# Antibody changes at a ferredoxin surface

The site on *Pyrococcus furiosus* ferredoxin posed a problem of mixed chemistry. Its loops and short helical stretches put aliphatic side chains next to aspartates and backbone polar groups, and any partner covering such a surface has to compensate for the water those polar groups lose.

Target sequence: AWKVSVDQDTCIGDAICASLCPDVFEMNDEGKAQPKVEVIEDEELYNCAKEAMEACPVSAITIEEA

Starting antibody Fv: VH: QVQLQQSGPRLVRPSQTLSLTCAISGDSISNIFSHWSWIRQSPSRGLEWLGRTFYTSKWFNDYAVSVKSRITVNPDTSRNQFTLQLNSVTPEDTALYYCARVNIIYPRGAFDYWGQGTLVTVSS VL: QSALTQPASVSGSPGQSITISCTGTSSDARYMNIVSWYQQHPDKAPKVLLYDATKRPSGVSSRFSGSKSGNTASLTISGLQAEDQADYHCSSYDSSKRRVFGGGTKLTVL

Modelled complex:
């Protein structure tokens, strides 16, 4: 299982992760990305979230094994 | 080829609302990889980003602090265009106004297409 | 007041290389990793030259290159040509996470 978080103070609202991995990420009311769920158990969702983390230009996404 | 075509009045009186329209061809305003911005340029302040609208699962807006109490940027999906409304203008709002697209994938985060520019004068 | 500082003007002769700096006031140097650069000729809209500090989109001459060190990004134009005479702008984000532009640099080709 994996825990996903987005640093709200670092996020610039570029929406890359919500576009690349919409099953894991959404845009909140402040225009910043946030996870739809805190914990991922599906390996395909993990791979999708990892792609979004690596594409983030300001490194706002963290994925930790839980 | 993406093109942004601007329209709107070029003279606005103080205290009125400045309204401009940006019509999009070659892309959809609802494209999840595109953000739609208004930017203005003046000799004293240079280029100044004003705000944007963009779509993911719903519409979002984001505005520069300096104008956020007076600005609205609205998408119009039926006409594939977006508008700028800037309320309560003063002569300090006199500037050359541009609409522009940001692509969030390539070239990542850059304004790759711009409208032709509209010089708006705020004067009595 | 811009969060990005550029020199007001720079000049060079044909064939020379020139460098235009863009310095942030943020303590977080990651914003300098995502600087974009724009060329603007008189009476024209800006045109993107670089993104992500160093990358060129398709169709931009390899005479334009970018670099970044600490809180400063730089645009270098090699083999200067008369057509390079223009205004140059950098862009990134400020501490409030809003898009900002530098003050602009006028390049004169002598």
């Amino acid at each position: 299982a994996w825990k996903v978080s987005v640093d709200q103070d670092t996020c610039i609202g570029d929406a890359i992760c919500a576009s690349l991995c919409p099953d894991v990420f959404e845009m909140n009311d402040e225009g910043k990305a946030q996870p739809k769920v805190e914990v991922i158990e599906d390996e395909e969702l993990y791979n999708c979230a990892k792609e979004a983390m690596e594409a983030c230009p300001v490194s706002a996404i963290t994925i930790e094994e839980a | 080829q993406v093109q942004l075509q601007q329209s709107g009045p070029r003279l606005v009186r103080p205290s009125q609302t400045l309204s401009l329209t940006c019509a999009i061809s070659g892309d959809s305003i609802s494209n999840i990889f595109s953000h739609w911005s208004w930017i203005r340029q003046s000799p004293s302040r240079g280029l100044e980003w004003l705000g944007r609208t963009f779509y993911t699962s719903k519409w979002f807006n984001d505005y520069a602090v300096s104008v956020k109490s007076r600005i609205t940027v609205n998408p119009d999906t039926s006409r594939n265009q977006f508008t700028l409304q800037l309320n309560s203008v003063t002569p300090e709002d006199t500037a050359l106004y541009y609409c522009a697209r940001v692509n969030i994938i390539y070239p990542r985060g850059a304004f790759d297409y711009w409208g032709q520019g509209t010089l708006v004068t705020v004067s009595s | 007041q811009s969060a990005l500082t550029q020199p007001a003007s720079v000049s060079g002769s044909p064939g020379q290389s020139i460098t235009i700096s863009c310095t942030g006031t943020s303590s977080d140097a990651r914003y300098m990793n995502i600087v974009s650069w724009y060329q603007q000729h008189p009476d024209k809209a800006p045109k993107v030259l670089l993104y992500d500090a160093t990358k060129r989109p398709s169709g931009v001459s390899s005479r334009f290159s970018g670099s970044k060190s600490g809180n400063t990004a730089s645009l270098t134009i090699s083999g200067l040509q008369a057509e390079d005479q223009a205004d140059y702008h950098c862009s990134s984000y400020d501490s409030s996470k809003r898009r900002v532009f530098g003050g602009g640099t006028k390049l004169t080709v002598l």

All structures and binding effects described here were computed, not measured. Numbering is sequential along each chain and follows no antibody scheme. Each step was made on the current lead and compared with it, beginning with the starting Fv, which the model could not place reliably on the target.

Step 1. Heavy-chain F54→I was computed to be unfavorable. It replaced an aromatic ring in CDR-H2 with a smaller, branched side chain. Neither version had a dependable pose, so contacts could not explain the difference, and phenylalanine stayed.

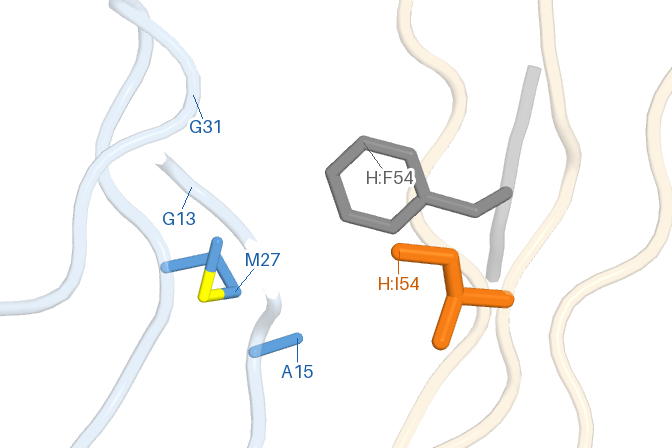
Heavy-chain F54→I, with the old side chain in gray, the new one in orange, and target G13, A15, M27 and G31 in blue. Only one of the repeated predictions is pictured each time, with dashes for its possible hydrogen bonds; the text follows the consensus of the predictions, so the two can differ.

Step 2. Heavy-chain T56→N made the antibody more likely to bind, by the model, and gave a new lead. A defined pose emerged, in which this CDR-H2 asparagine lay against target A15 and M27 and hydrogen-bonded to target S19. Its amide reaches farther than a threonine hydroxyl, which may have suited a serine set among nonpolar neighbors.

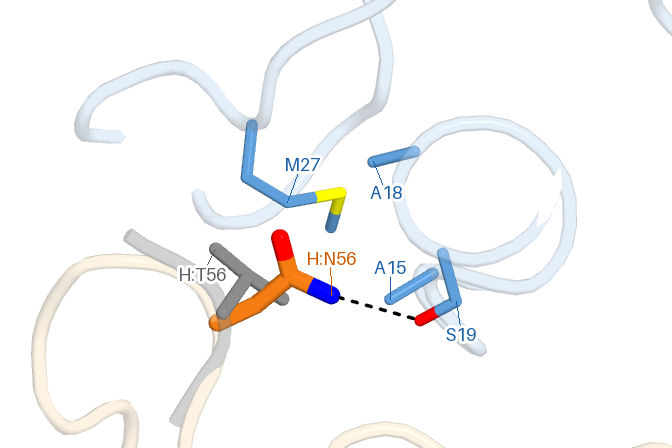
Heavy-chain T56→N with target A15, A18, S19 and M27.

Step 3. The combination of heavy-chain H35→Q/I104→Y and light-chain P57→A was computed to be unfavorable and was dropped. In the current lead, the CDR-H1 histidine touched target D14 and hydrogen-bonded to its backbone, while the CDR-H3 isoleucine met target I16. The CDR-L2 proline had no lasting contact. The variant could not be placed reliably, perhaps because those heavy-chain contacts were disturbed, though no change was isolated.

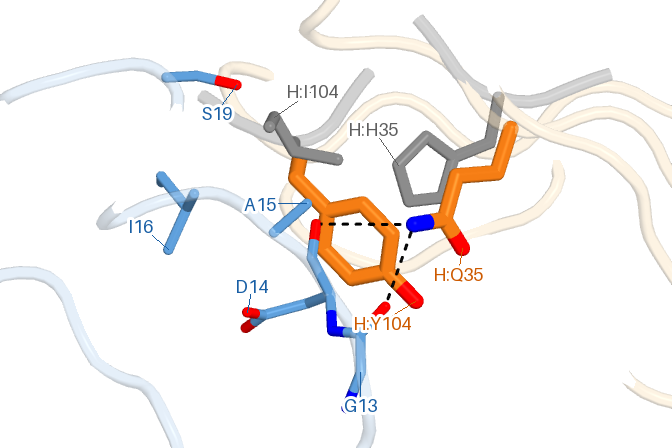
Heavy-chain H35→Q/I104→Y with target G13, D14, A15, I16 and S19.

Step 4. Heavy-chain R52→N was computed to be neutral, and arginine stayed. This CDR-H2 position lost its hydrogen bond to the target G13 backbone, and light-chain R30 and Y31 released target V58. Meanwhile heavy-chain F33 gained contact with target L20, which may have offset those losses.

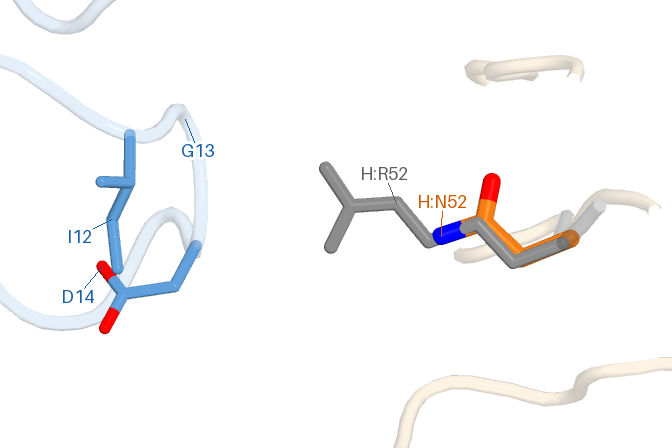
Heavy-chain R52→N with target I12, G13 and D14.

Step 5. Light-chain R30→N left the antibody about as likely to bind, by the model, and was not kept. The shorter CDR-L1 side chain gave up a hydrogen bond to the target V58 backbone. In apparent compensation, heavy-chain R52 bonded to the target I12 backbone and heavy-chain F54 reached target M27.

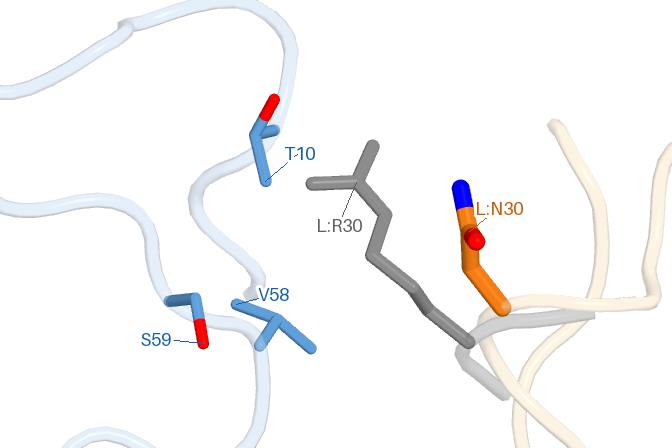
Light-chain R30→N with target T10, V58 and S59.

Step 6. With heavy-chain I104→E/G109→L and light-chain R30→M, the antibody was far more likely to bind, by the model, and all three were carried forward. In CDR-H3, glutamate kept the contact that isoleucine had made with target I16, added target A15, and hydrogen-bonded to target S19. Leucine covered target D14, I16 and P57, where glycine had made no persistent contact. The CDR-L1 methionine lost the bond to the target V58 backbone. Elsewhere, heavy-chain F54 met target A15, and heavy-chain R108 replaced heavy-chain I105 against target I16. Filling vacant space while adding a polar anchor was a plausible explanation, but the credit could not be divided.

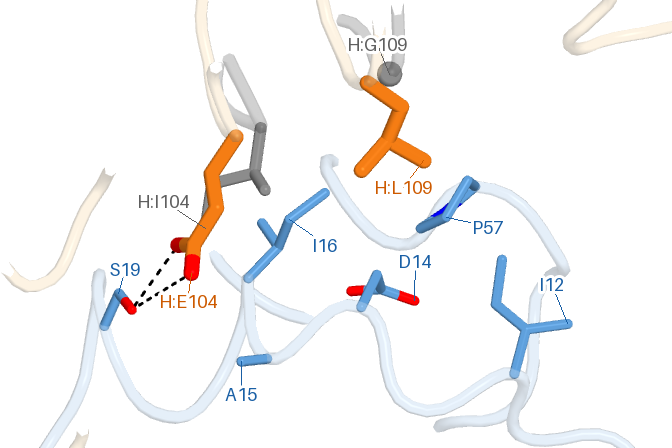
Heavy-chain I104→E/G109→L with target D14, A15, I16, S19 and P57.

Step 7. Heavy-chain I105→L was computed to be strongly unfavorable and was discarded. Moving the side-chain branch shifted this CDR-H3 residue from target L20 to target I16. Heavy-chain H35 lost its hold on target D14, and heavy-chain E104 came close to that aspartate. An exchange of isomers thus seemed enough to reseat the loop and bring negative charges together.

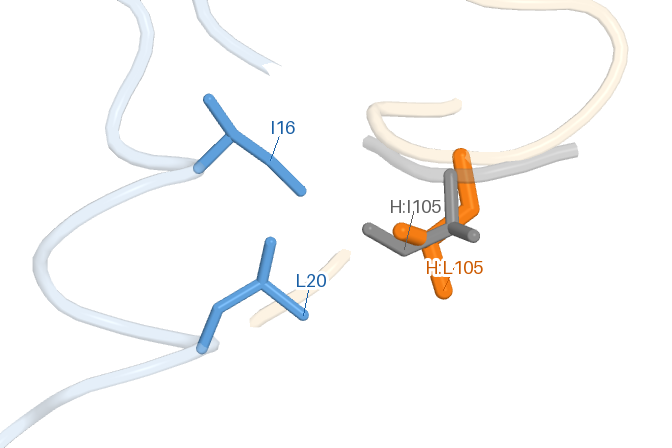
Heavy-chain I105→L with target I16 and L20.

Step 8. Heavy-chain I32→T/N56→A/K58→R made binding less likely, by the model, so the current lead stood. The CDR-H1 threonine kept a backbone hydrogen bond to target S19 but lacked isoleucine's packing there. In CDR-H2, alanine only grazed target M27, whereas asparagine had rested on target A18 and M27 and bonded to S19. Arginine preserved the salt bridge to target D29, so the thinner coverage around the serine seemed the likelier cost.

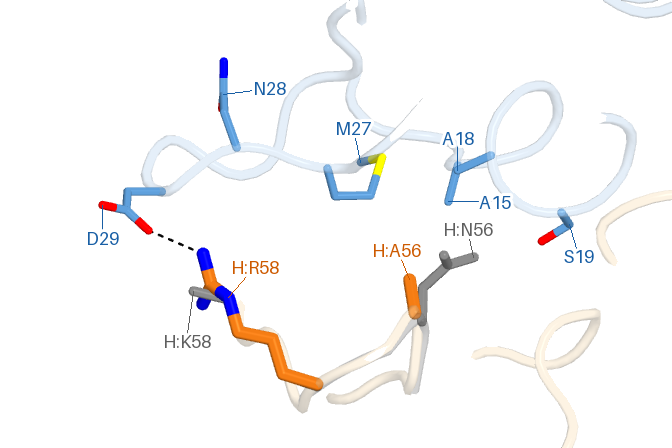
Heavy-chain N56→A/K58→R with target A18, S19, M27 and D29.

Step 9. Heavy-chain R52→V was computed to be strongly unfavorable and was not kept. Valine's side chain could not hydrogen-bond to the target G13 backbone, and heavy-chain E104 slid from target A15 and I16 toward the like-charged D14. Asparagine had lost the same bond without penalty in step 4, so the cost may have reflected valine's shape, or the glutamate now present in CDR-H3.

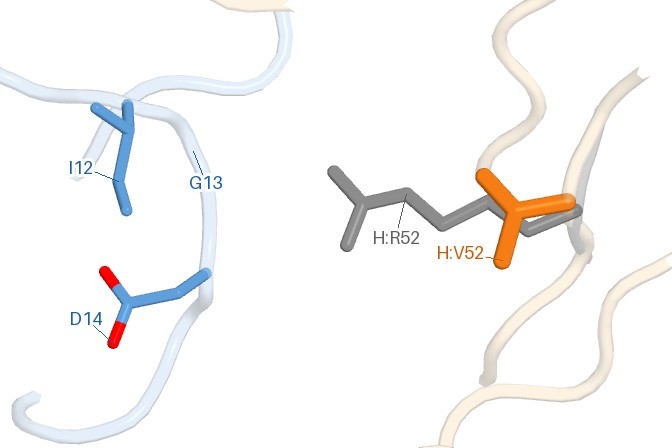
Heavy-chain R52→V with target I12, G13 and D14.

Step 10. Heavy-chain I105→L/Y106→L with light-chain R98→K gave a design less likely to bind, by the model, and it was set aside. Heavy-chain L105 again took target I16 in place of L20, while heavy-chain E104 lost its bond to target S19 and approached target D14. The other two positions, in CDR-H3 and CDR-L3, had no stable contacts before or after. The resemblance to step 7 pointed toward heavy-chain I105→L.

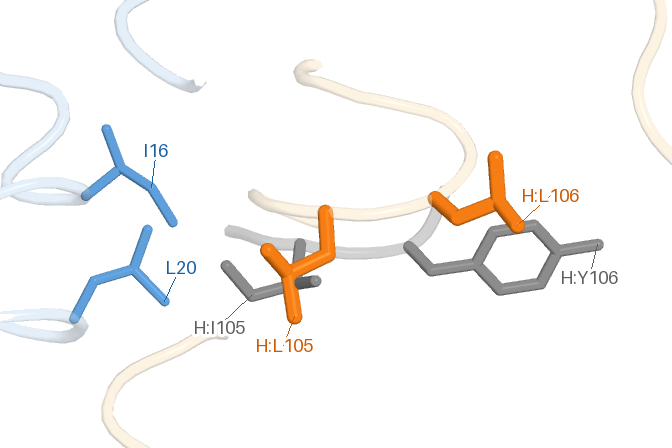
Heavy-chain I105→L/Y106→L with target I16 and L20.

Step 11. Together, heavy-chain E104→Y/L109→H and light-chain Y93→F were computed to be strongly unfavorable and were dropped. The original CDR-H3 pair had covered target D14, A15, I16 and P57 and bonded to target S19, while the CDR-L3 tyrosine lay on target I12. No reliable pose remained. Rigid rings may have fitted poorly where flexible side chains had sat, but the cause was not resolved.

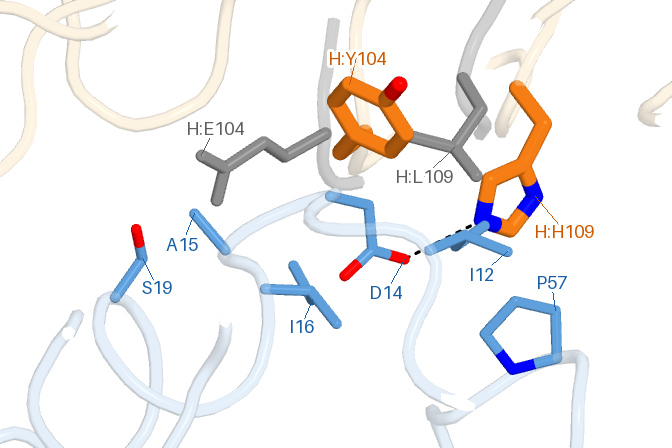
Heavy-chain E104→Y/L109→H with target D14, A15, I16, S19 and P57.

Step 12. Heavy-chain N56→H made no clear difference to predicted binding, and asparagine remained. Histidine preserved the hydrogen bond to target S19 and the packing on target A18 and M27, and added bonds to the backbone of A18 and S19. Heavy-chain F54 shifted from target A15 to M27. The position appeared to accept another polar side chain, although the extra contacts brought no computed gain.

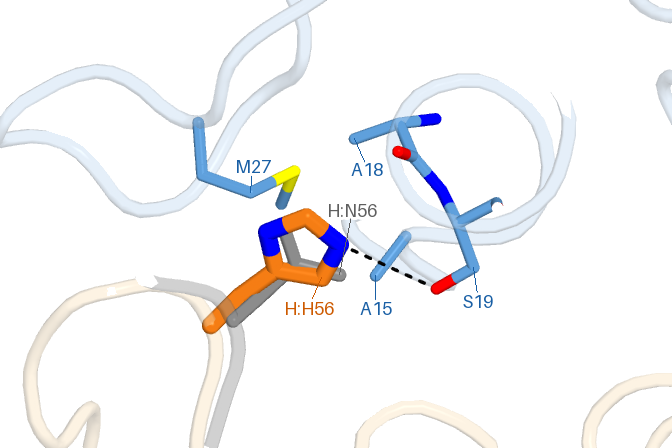
Heavy-chain N56→H with target A15, A18, S19 and M27.

Step 13. Heavy-chain F33→Y/H35→Q/E104→Y left the antibody far less likely to bind, by the model, and none was retained. The CDR-H1 and CDR-H3 tyrosines bonded to the backbone of target S19 and A15, respectively. However, glutamate's bond to target S19 was gone, and glutamine merely brushed target G13 and D14, losing histidine's backbone bond. Heavy-chain I105 also left target L20 for I16. The new hydrogen bonds apparently did not repay the disruption.

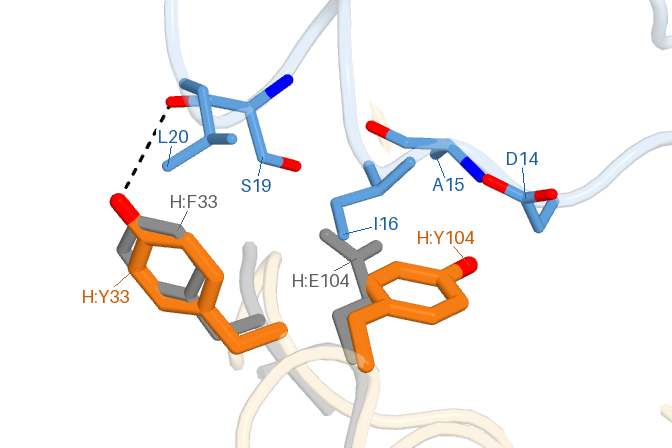
Heavy-chain F33→Y/E104→Y with target D14, A15, I16, S19 and L20.

Step 14. Heavy-chain F60→W was computed to be strongly unfavorable, so phenylalanine stayed. The larger CDR-H2 ring kept target M27 and reached target G31, but heavy-chain N56 lost that methionine, heavy-chain K58 lost its salt bridge to target D29, and heavy-chain L109 came off target D14. The indole probably needed more room than this part of the interface offered.

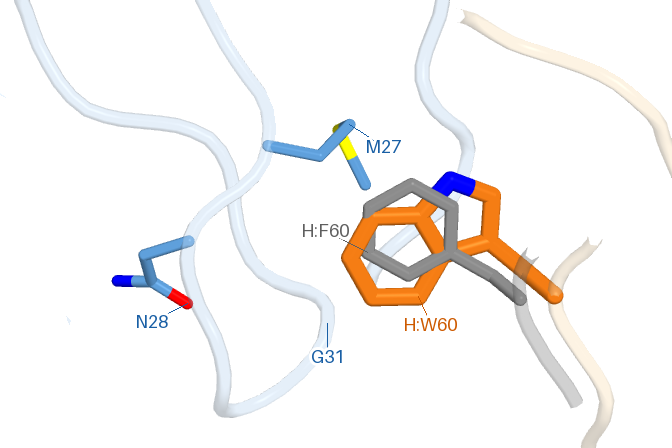
Heavy-chain F60→W with target M27, N28 and G31.

Step 15. After heavy-chain N56→T/F60→L/E104→I, binding was less likely, by the model, and the current lead was unchanged. Leucine still met target M27, but the two returns to starting residues each removed a hydrogen bond to target S19. Threonine only skimmed the surface, and isoleucine held target I16 alone. Heavy-chain H35 and K58 also lost target D14 and D29, respectively, suggesting a general loosening of the polar contacts.

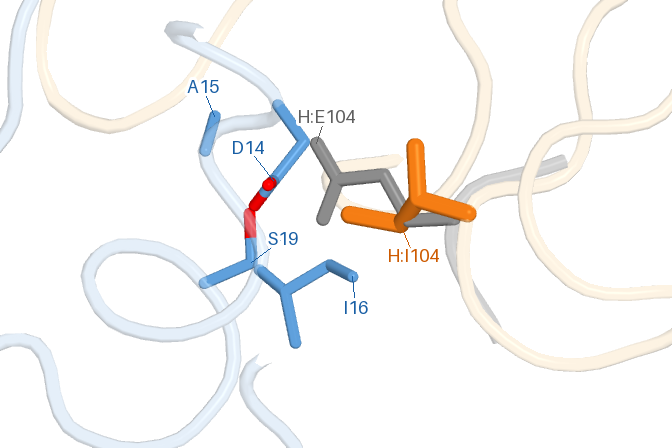
Heavy-chain E104→I with target D14, A15, I16 and S19.

Step 16. Heavy-chain Y106→L with light-chain A29→V/R98→K was computed to be favorable, and this design became the current lead. None of these positions, in CDR-H3, CDR-L1 and CDR-L3, touched the target consistently before or after, so contacts did not explain the gain. An indirect effect on loop shape was possible. Two of the changes had appeared in step 10, which further implicated heavy-chain I105→L there.

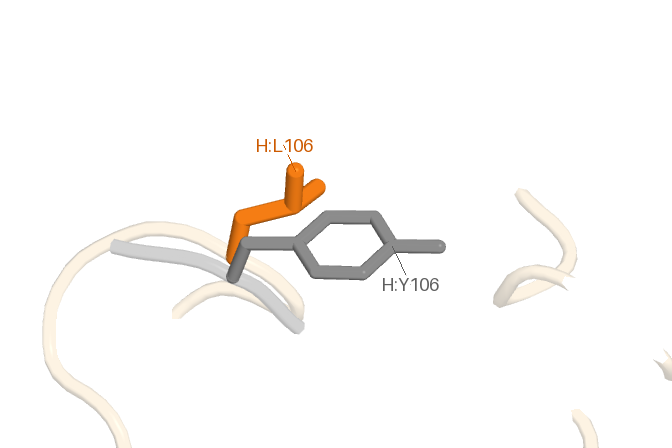
Heavy-chain Y106→L, with no target residue near enough to be drawn.

Step 17. Heavy-chain R52→Y made the antibody far less likely to bind, by the model, and was discarded. Tyrosine made only glancing contact with target G13, whose backbone arginine had bonded. Heavy-chain E104 lost target A15, I16 and S19 and moved near target D14. As in step 9, the arginine seemed to help maintain a pose that kept the acidic groups apart.

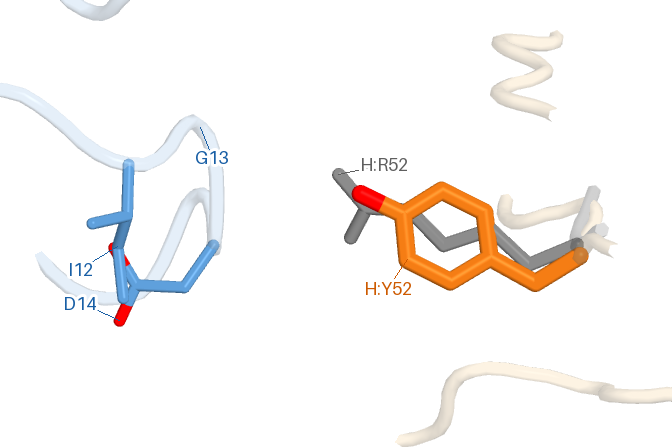
Heavy-chain R52→Y with target I12, G13 and D14.

Step 18. Heavy-chain I32→S with light-chain Y31→F/K97→V was computed to be strongly unfavorable and was dropped. In the current lead, the isoleucine engaged target S19, the CDR-L1 tyrosine lay on target V58, and the CDR-L3 lysine ran along target T10 and I12 and bonded to the D9 backbone. The variant had no dependable placement. Valine lacks lysine's reach and amino group, though any of the three changes could have contributed.

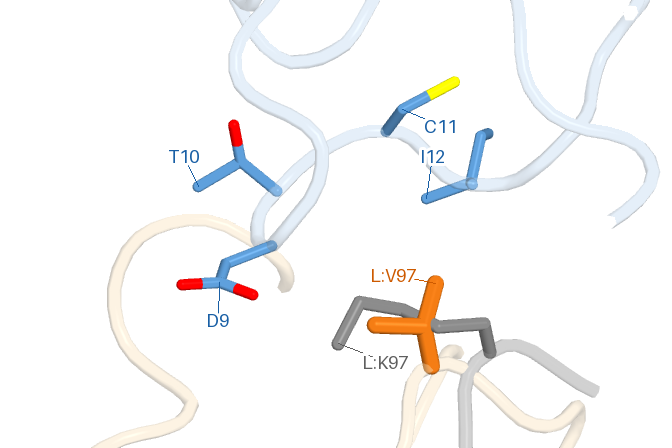
Light-chain K97→V with target D9, T10, C11 and I12.

Step 19. With heavy-chain I32→L/R52→V and light-chain Y31→V, binding was far less likely, by the model, and the current lead stood. Leucine kept the backbone bond to target S19 without the packing, and the light-chain valine still touched target V58. The heavy-chain valine lost target G13, while heavy-chain E104 again left target A15, I16 and S19 and neared D14. Step 9 suggested that heavy-chain R52→V could account for much of this.

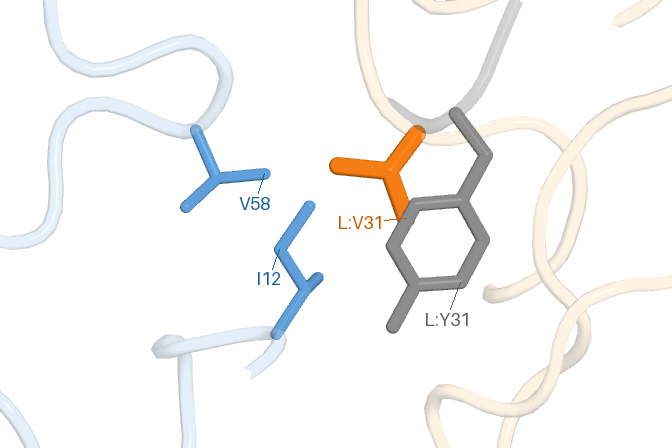
Light-chain Y31→V with target I12 and V58.

The best design overall came from step 16 and carried heavy-chain T56→N/I104→E/Y106→L/G109→L and light-chain A29→V/R30→M/R98→K. It was far more likely to bind than the starting Fv, by the model, although its interface was predicted with only moderate confidence.

Final sequence: VH: QVQLQQSGPRLVRPSQTLSLTCAISGDSISNIFSHWSWIRQSPSRGLEWLGRTFYNSKWFNDYAVSVKSRITVNPDTSRNQFTLQLNSVTPEDTALYYCARVNEILPRLAFDYWGQGTLVTVSS VL: QSALTQPASVSGSPGQSITISCTGTSSDVMYMNIVSWYQQHPDKAPKVLLYDATKRPSGVSSRFSGSKSGNTASLTISGLQAEDQADYHCSSYDSSKKRVFGGGTKLTVL

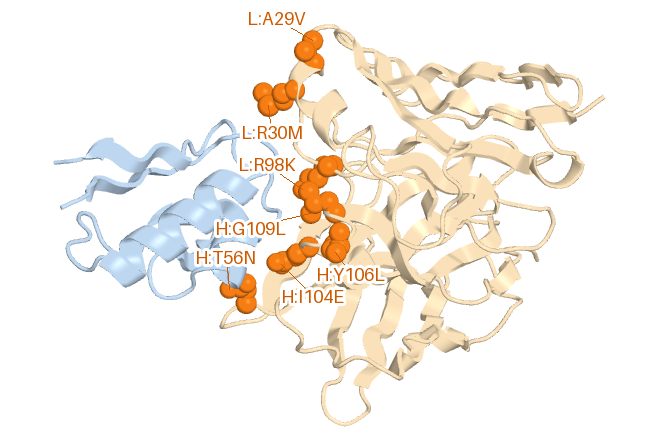
The whole final complex, with the target in pale blue, the antibody in pale orange, and side chains that differ from the start as orange spheres.

Against this target, the predictions favored hydrogen bonds to S19 and the nearby loop backbone, surrounded by closely fitted nonpolar side chains. Target S19 was best served by asparagine or histidine at heavy-chain 56, in a design that also had heavy-chain E104 bonding to it and heavy-chain I32 and F33 against it. Heavy-chain H35, heavy-chain R52 and light-chain K97 supplied polar groups for the backbone of target D14, G13 and D9, respectively, and a positive side chain at heavy-chain 58 paired with target D29.

For the nonpolar surface, the favored design put heavy-chain L109 and R108 over target I16 and P57, isoleucine at heavy-chain 105 against target L20, and phenylalanines at heavy-chain 54 and 60 against target A15 and M27. Light-chain M30, Y31, I34 and Y93 covered the patch formed by target V58, P57 and I12.

The predictions argued against leucine at heavy-chain 105, tryptophan at heavy-chain 60, and valine or tyrosine at heavy-chain 52. More generally, they disfavored variants that brought heavy-chain E104 close to target D14, and added contacts were no assurance of a gain when established ones were displaced.